The surface that this nanobody covered, on a HIT domain-containing protein from Thermofilaceae, consisted mainly of one face of a helix and a neighbouring strand that ran into an acidic loop. Hydrophobic side chains lay between helix and strand, with charged ones around them. All structures here were computed, and every statement about binding came from a prediction, not a measurement.

Target sequence: MRDCVFCAIARGEEEAFIIYKDDLLIAFLDKFPVSVGHVLIAPIKHFTNIFDMPEDIIGEAFILAKRVAEAQSRGLGAQGVKILMNNNREAGQEIMHAHIHVIPYGVPRRGRLQLSRDEGEEVARILREALV

Starting nanobody: EVQLVESGGGLVQPGGSLRLSCAASGFSFAIFVMSWVRQAPGKGLEWIGVIFFIGLKKYNPSLKSLVTISRDNSKNTLYLQMNSLRAEDTATYYCARPSIKDGIVLFDDMDIWGQGTTVTVSS

Computed backbone of the complex, before any changes:
């Protein structure tokens, strides 16, 4: 989609703090995080929500969510992780490209304030290193 | 230590079938994309395909009808099923793990290779 910011991130045309990317999925930091290390996981192809995502891609995405949650524990000291997906505006979806939130808890809160470049670069580096 | 160990190669007659195995150790196998690659005698490397975390697959179009990649994450094992083998399928077969650079999986670059297992198709 030309007008989708997540599609632009997947194509490398929009800046993002990338944690993981393959041909199916991309994981990157939320620019307005709830907490330090708040990650979004999205399919590379544009799907609007869970209802139009292929089931095999849903499965791959939730395995990546587990890997990210483990990295948040190892790299950031997260003591809990919330994994959720908002589907349609009525449930709080704001970007109409399917995505899973992986939100660490027991780490500093960020109150949905804009993530600074310095923090984004450092947190992404920590999470990339902790994915192994 | 991180290791990939292939097995199951050998002599097979044309038209035969063979299943190769790759035992992985030293890393969290279930959460890595994995690949098979082959090299015929005197030839360069030929990519066979990749398999994602729970079994979604992509293949080299020229080999798609001849091979099936699968994985058993509970056994940390990658498999390659080959059917209707021909003399030109004679090669060393490698399992490999695609490299990751700055979070990006590189499907044309492998950071871990097995030693390979040799398949010879001969009448």
């Amino acid at each position: 989609m030309r007008d989708c910011v997540f599609c632009a991130i997947a194509r490398g045309e929009e800046e993002a703090f990338i944690i993981y990317k393959d041909d199916l999925l991309i994981a990157f930091l939320d620019k307005f995080p709830v907490s330090v290390g708040h990650v979004l996981i999205a399919p590379i192809k544009h799907f609007t929500n869970i209802f139009d995502m292929p089931e095999d891609i849903i499965g791959e995405a939730f395995i990546l969510a587990k890997r990210v949650a483990e990295a948040q524990s190892r790299g950031l000291g997260a003591q809990g992780v919330k994994i959720l997906m908002n589907n349609n505006r009525e449930a709080g979806q704001e970007i109409m490209h399917a995505h899973i939130h992986v939100i660490p808890y027991g780490v500093p809160r960020r109150g949905r304030l804009q993530l600074s470049r310095d923090e984004g670069e450092e947190v992404a580096r920590i999470l990339r290193e902790a994915l192994v | 230590e991180v290791q990939l160990v292939e097995s199951g190669g050998g002599l097979v007659q044309p038209g035969g079938s063979l299943r190769l195995s790759c035992a992985a150790s030293g890393f969290s196998f279930a959460i890595f994309v994995m690949s098979w690659v082959r090299q015929a005698p005197g030839k360069g490397l030929e990519w066979i395909g990749v398999i994602f975390f729970i079994g979604l697959k992509k293949y080299n179009p020229s080999l798609k009808s001849l091979v099936t990649i699968s994985r058993d994450n509970s056994k940390n094992t990658l498999y390659l099923q080959m059917n209707s083998l021909r003399a030109e399928d004679t090669a060393t077969y490698y399992c490999a793990r695609p490299s990751i650079k700055d979070g990006i999986v590189l499907f044309d670059d492998m950071d871990i290779w097995g030693q390979g297992t040799t398949v010879t198709v001969s009448s």

Numbering ran sequentially along each chain, without an antibody scheme. Each mutant was built on the best design so far, the incumbent, and compared with it.

With I104->D in the binder's CDR3, predicted affinity fell. The isoleucine had only grazed target K21, but its two neighbours formed backbone hydrogen bonds with that residue. A charge between them may have disturbed this pairing, though the mutant could not be placed reliably on the target.

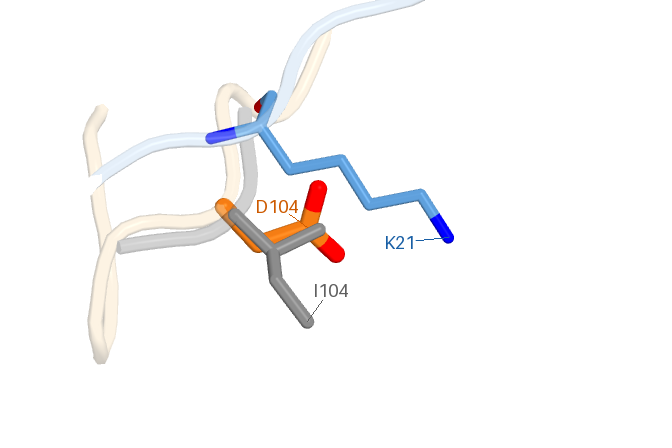
The I104->D swap beside target K21, with the old side chain in gray, the new one in orange and the target in blue. The close-ups each come from a single predicted structure, whose polar contacts are dashed; a bond that most other predictions lack is treated as absent in the text.

The CDR2 swaps F53->W and I54->K were together predicted to be severely damaging. Binder F53 had rested against target Y20, E60, I63 and L64, and I54 against G59, E60 and I63. No dependable model emerged, so the larger ring, the charge near a hydrophobic patch, or both could have been responsible.

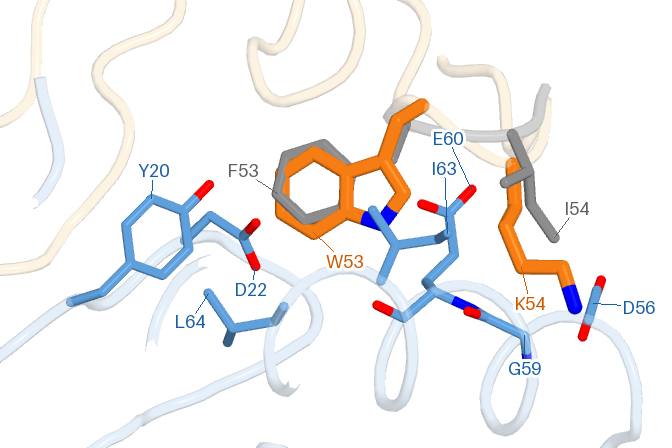
F53->W and I54->K laid onto the earlier design's pose, near target Y20, E60, I63 and L64.

Predicted affinity also fell steeply for I54->Y with L56->Y. Binder L56 had touched target L24, D56 and E60, and both replaced residues had hydrogen-bonded to E60 through their backbones. Two bulky rings may not have fitted so near the helix, but the mutant's placement was uncertain.

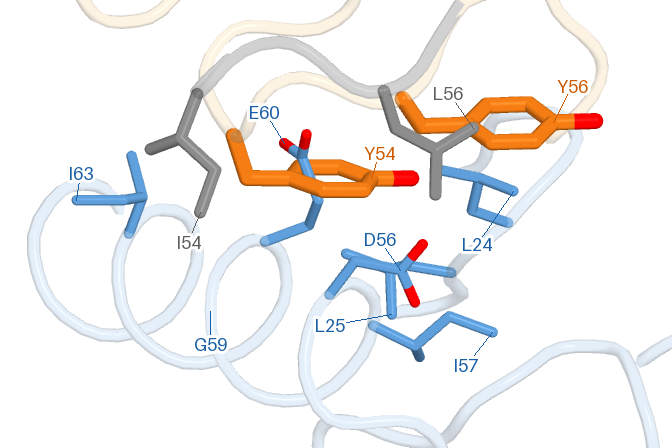
I54->Y and L56->Y laid onto the earlier design's pose, near target L24, D56, E60 and I63.

In CDR1, I31->F raised predicted affinity, and this mutant became the incumbent. Isoleucine had reached only target R67. Phenylalanine kept that contact and its backbone hydrogen bond while extending to I63 and K66. Lysine and arginine have long nonpolar stems, which probably gave the ring a surface to lie on.

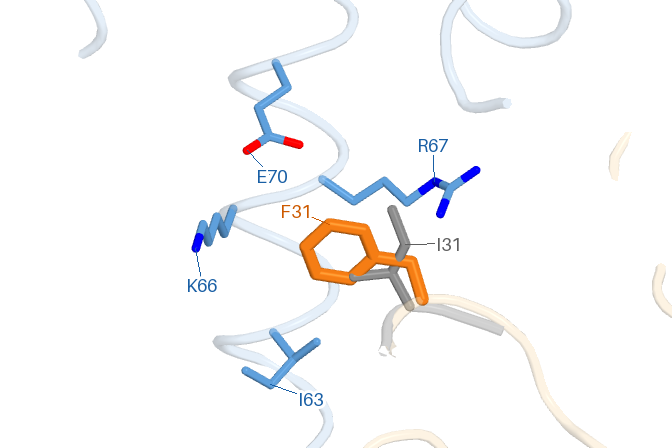
I31->F beside target I63, K66, R67 and E70.

The binder swap F52->L was predicted to be highly damaging. Leucine still met target L24 and E60 but lost D22, suggesting that the broad, flat ring had covered the loop in a way a smaller, branched side chain could not.

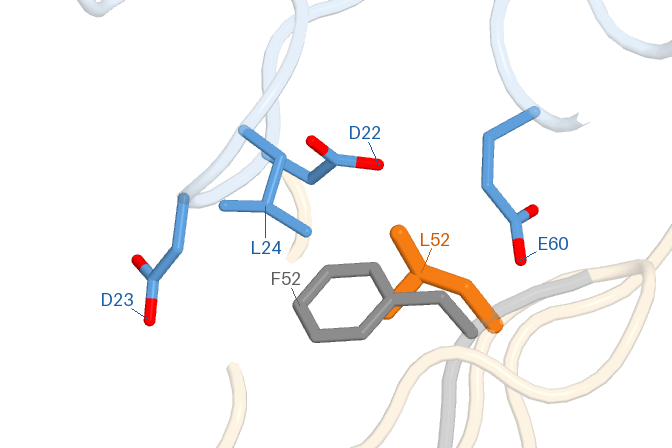
F52->L among target D22, D23, L24 and E60.

D102->E in CDR3 was predicted to be tolerated, with no real gain, so the incumbent stayed. Both acids only brushed target I18 and R128, and an extra methylene at the rim apparently mattered little.

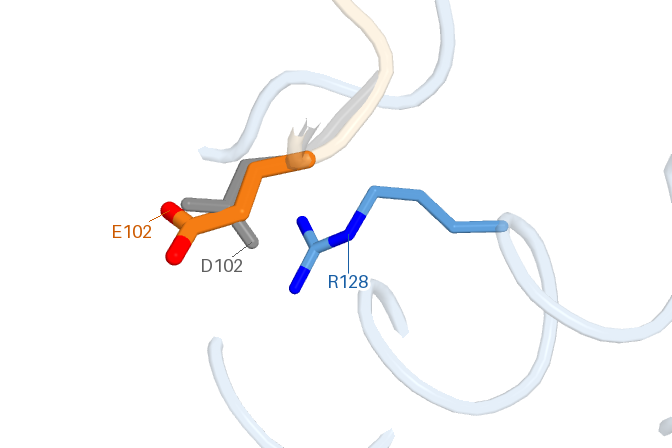
D102->E near target R128.

Combining F53->M with I54->T sent predicted affinity sharply down. Methionine retained target I63 but gave up Y20 and L64. Threonine kept the old contacts and added a hydrogen bond to target E60, yet the backbones of binder G55 and L56 lost theirs to that same residue. One new polar bond seemingly could not repay thinner packing and a loosened loop.

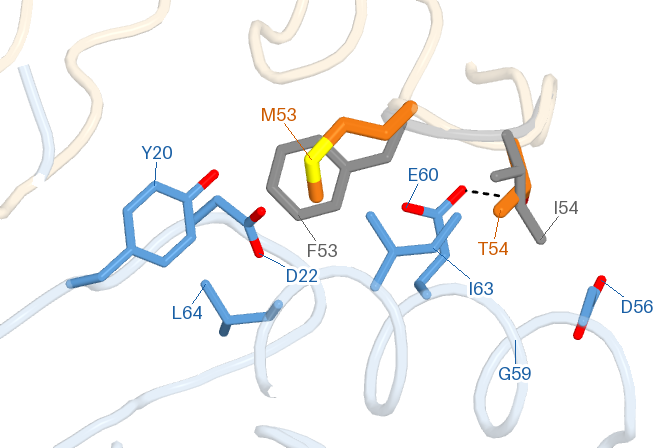
F53->M and I54->T with target Y20, E60, I63 and L64.

The CDR1 swap S28->T was predicted to be advantageous and joined F31 in the incumbent. Neither serine nor threonine touched the target consistently, so the contacts did not explain the gain.

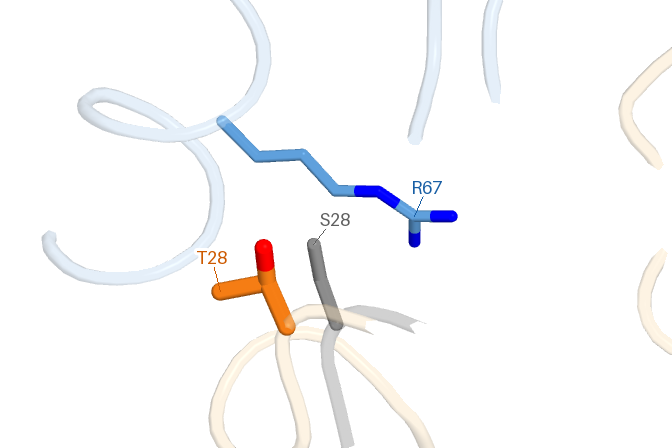
S28->T, shown with target R67.

Predicted affinity dropped a long way with I104->R. In this incumbent, binder I104 lay against target I18 and K21, whereas the mutant gave no trustworthy complex. Since both charges had now fared poorly here, the position probably suited a nonpolar side chain.

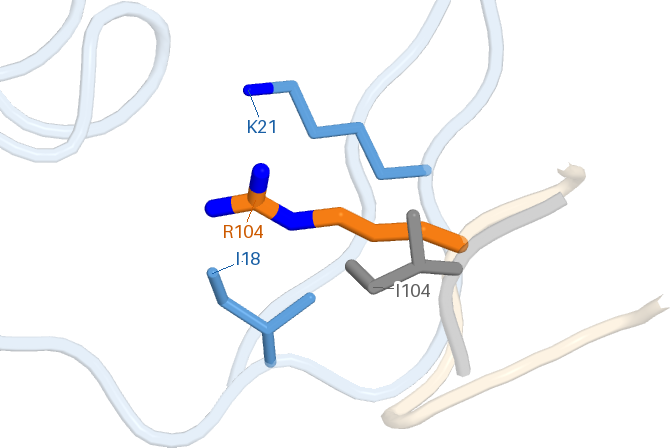
I104->R beside target I18 and K21.

Adding two hydroxyls, through F31->Y and F53->Y, was predicted to be very damaging. Binder Y31 hydrogen-bonded to target E70 but left I63 and K66, while binder Y53 bonded to target Y20 and R67 but no longer nestled against Y20. The salt bridge from binder K58 to target D23 was among other losses. Satisfying the hydroxyls may have shifted the interface, though neither swap could be blamed alone.

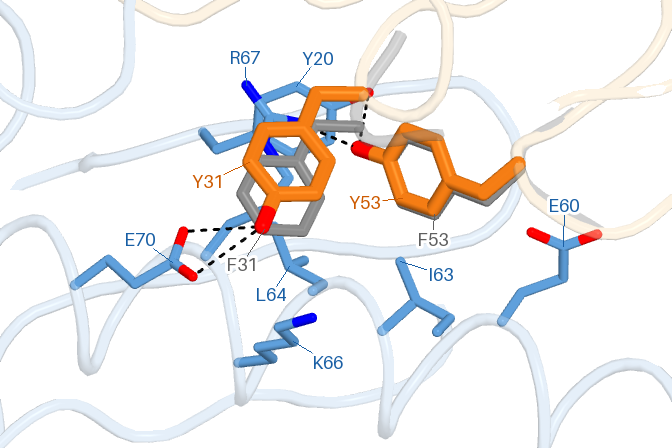
F31->Y and F53->Y with target Y20, I63, K66, R67 and E70.

K58->Y in CDR2 lowered predicted affinity. The tyrosine leaned on target L24 but could not replace the salt bridge to D23. Beside this acidic loop, a positive charge seemed worth more than added nonpolar contact.

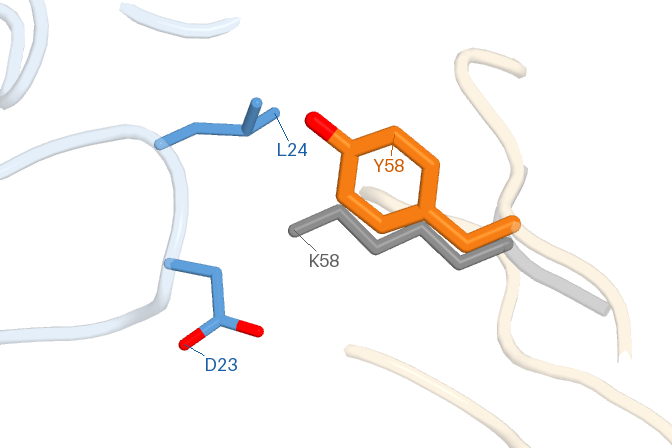
K58->Y beside target D23 and L24.

When F31->I restored the binder's starting residue, predicted affinity fell heavily. The ring had spanned target I63, K66, R67 and E70; isoleucine touched only R67, without the backbone hydrogen bond. Binder F32 also slipped off R67, supporting the idea that the ring helped seat CDR1 on the helix.

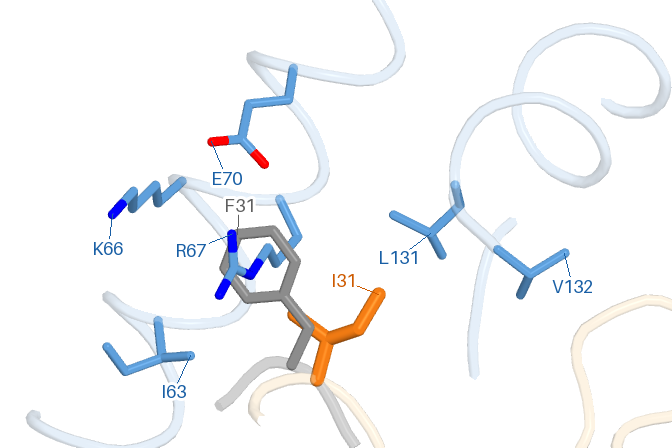
F31->I with target I63, K66, R67 and E70.

The binder swap D102->G was predicted to be damaging. Aspartate had only skimmed target R128, and glycine skimmed I18 and R128, so contacts offered little explanation. Given that glutamate was tolerated, the cost may have come from a lost attraction to R128 or a floppier CDR3.

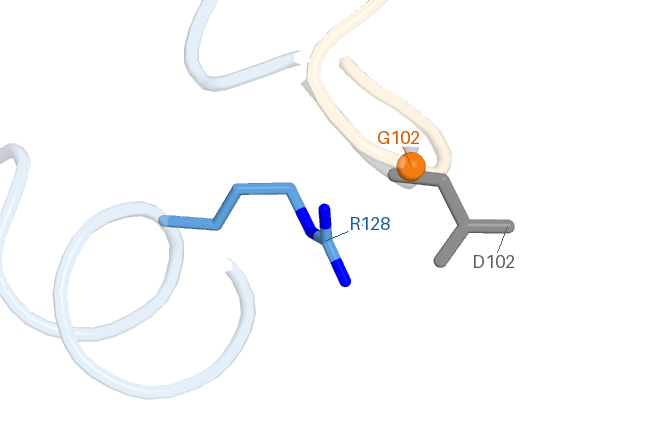
D102->G near target R128.

A mutant carrying L56->I and G103->D showed a large fall in predicted affinity. Binder I56 kept the leucine's contacts and added target I57. Binder D103 preserved the backbone bond to target K21, touched I18 and I19, and formed a salt bridge with R128. These gains did not account for the result; strain from replacing glycine, or from isoleucine's branching near the backbone, was one possibility.

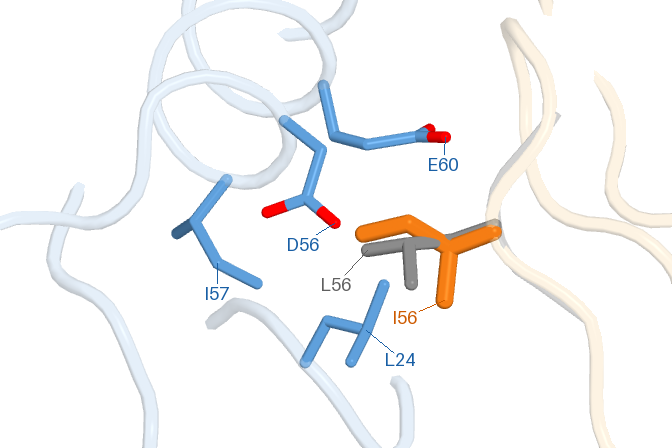
L56->I among target L24, D56, I57 and E60.

F52->R in CDR2 was predicted to be strongly damaging. Arginine made a salt bridge with target D23 and kept L24 but lost D22, and binder F53 parted from target Y20. As with leucine, the missing ring seemed decisive, even when the replacement's charge matched the loop.

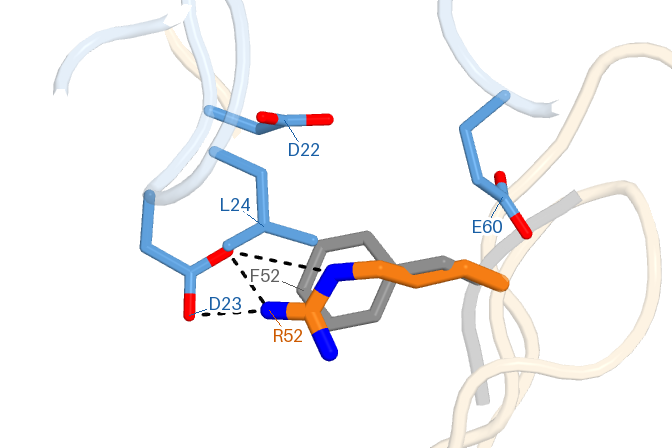
F52->R among target D22, D23, L24 and E60.

Predicted affinity rose with I54->L and F107->Y, and both entered the incumbent. Leucine retained the contacts with target G59, E60 and I63. Tyrosine gave up target D22 but stayed against D23 and hydrogen-bonded to its backbone, while binder F52 also gained contact with D23. The new bond was a plausible contributor, but neither swap was tested alone.

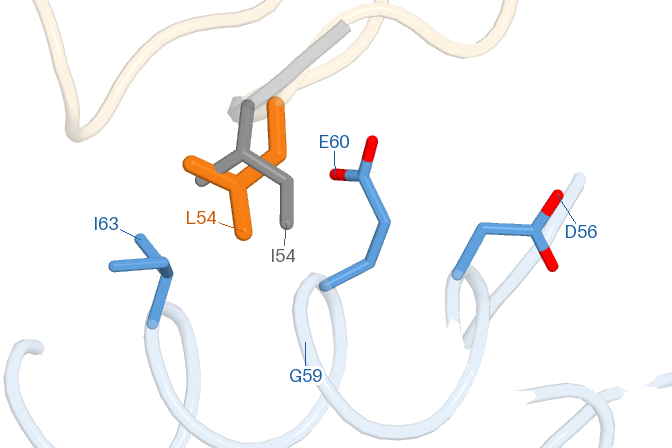
I54->L beside target D56, G59, E60 and I63.

Pairing F53->Y with I104->K made predicted affinity plunge. Binder F53 had occupied the patch around target Y20, I63 and L64, and binder I104 had covered target I18 and K21. Both swaps added polarity at packing sites, a likely liability, although no reliable structure was available to show it.

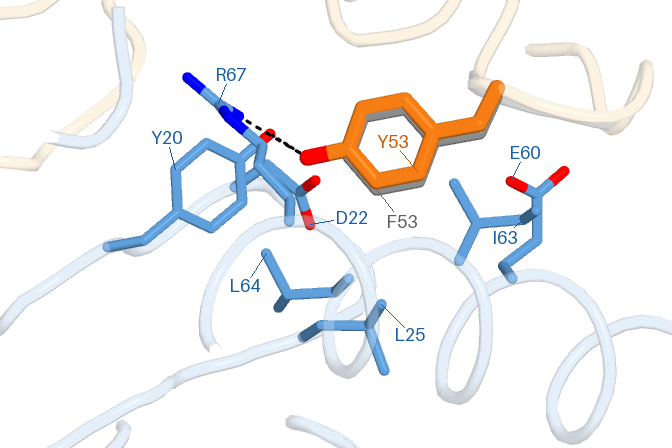
F53->Y with target Y20, E60, I63, L64 and R67.

The best design carried S28->T, I31->F, I54->L and F107->Y, with a confidently modelled interface and a predicted affinity far above that of the start.

Its sequence: EVQLVESGGGLVQPGGSLRLSCAASGFTFAFFVMSWVRQAPGKGLEWIGVIFFLGLKKYNPSLKSLVTISRDNSKNTLYLQMNSLRAEDTATYYCARPSIKDGIVLYDDMDIWGQGTTVTVSS

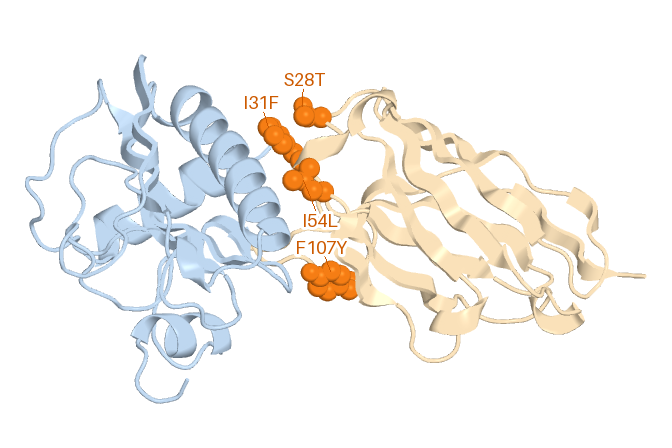
The whole final complex, with the target in pale blue, the binder in pale orange and side chains that differ from the start as orange spheres.

Against the target's helix, the predictions favored phenylalanines at binder positions 31 and 53, the first lying across I63, K66, R67 and E70 and the second bridging to Y20 on the strand. They favored aliphatic residues at binder positions 54 and 56, both leucine in the best design, with the backbone of residues 53 to 56 hydrogen-bonded to target E60. At the acidic loop, the preferred binder had F52 for packing, K58 for a salt bridge to target D23 and, less certainly, Y107 for a bond to its backbone. Along the strand, it kept G103 and V105 paired with target K21, nonpolar I104 between them and an acid at 102. Threonine was favored at binder position 28 without an evident reason.

The predictions argued against a charge at binder position 104, removing the ring at 31 or 52, and giving up K58 or the acid at 102. Every pair of swaps that replaced binder F53, or put a polar or bulky residue at 54, also fared badly. New hydrogen bonds and salt bridges did not improve predicted affinity when they came at the expense of the central aromatic packing.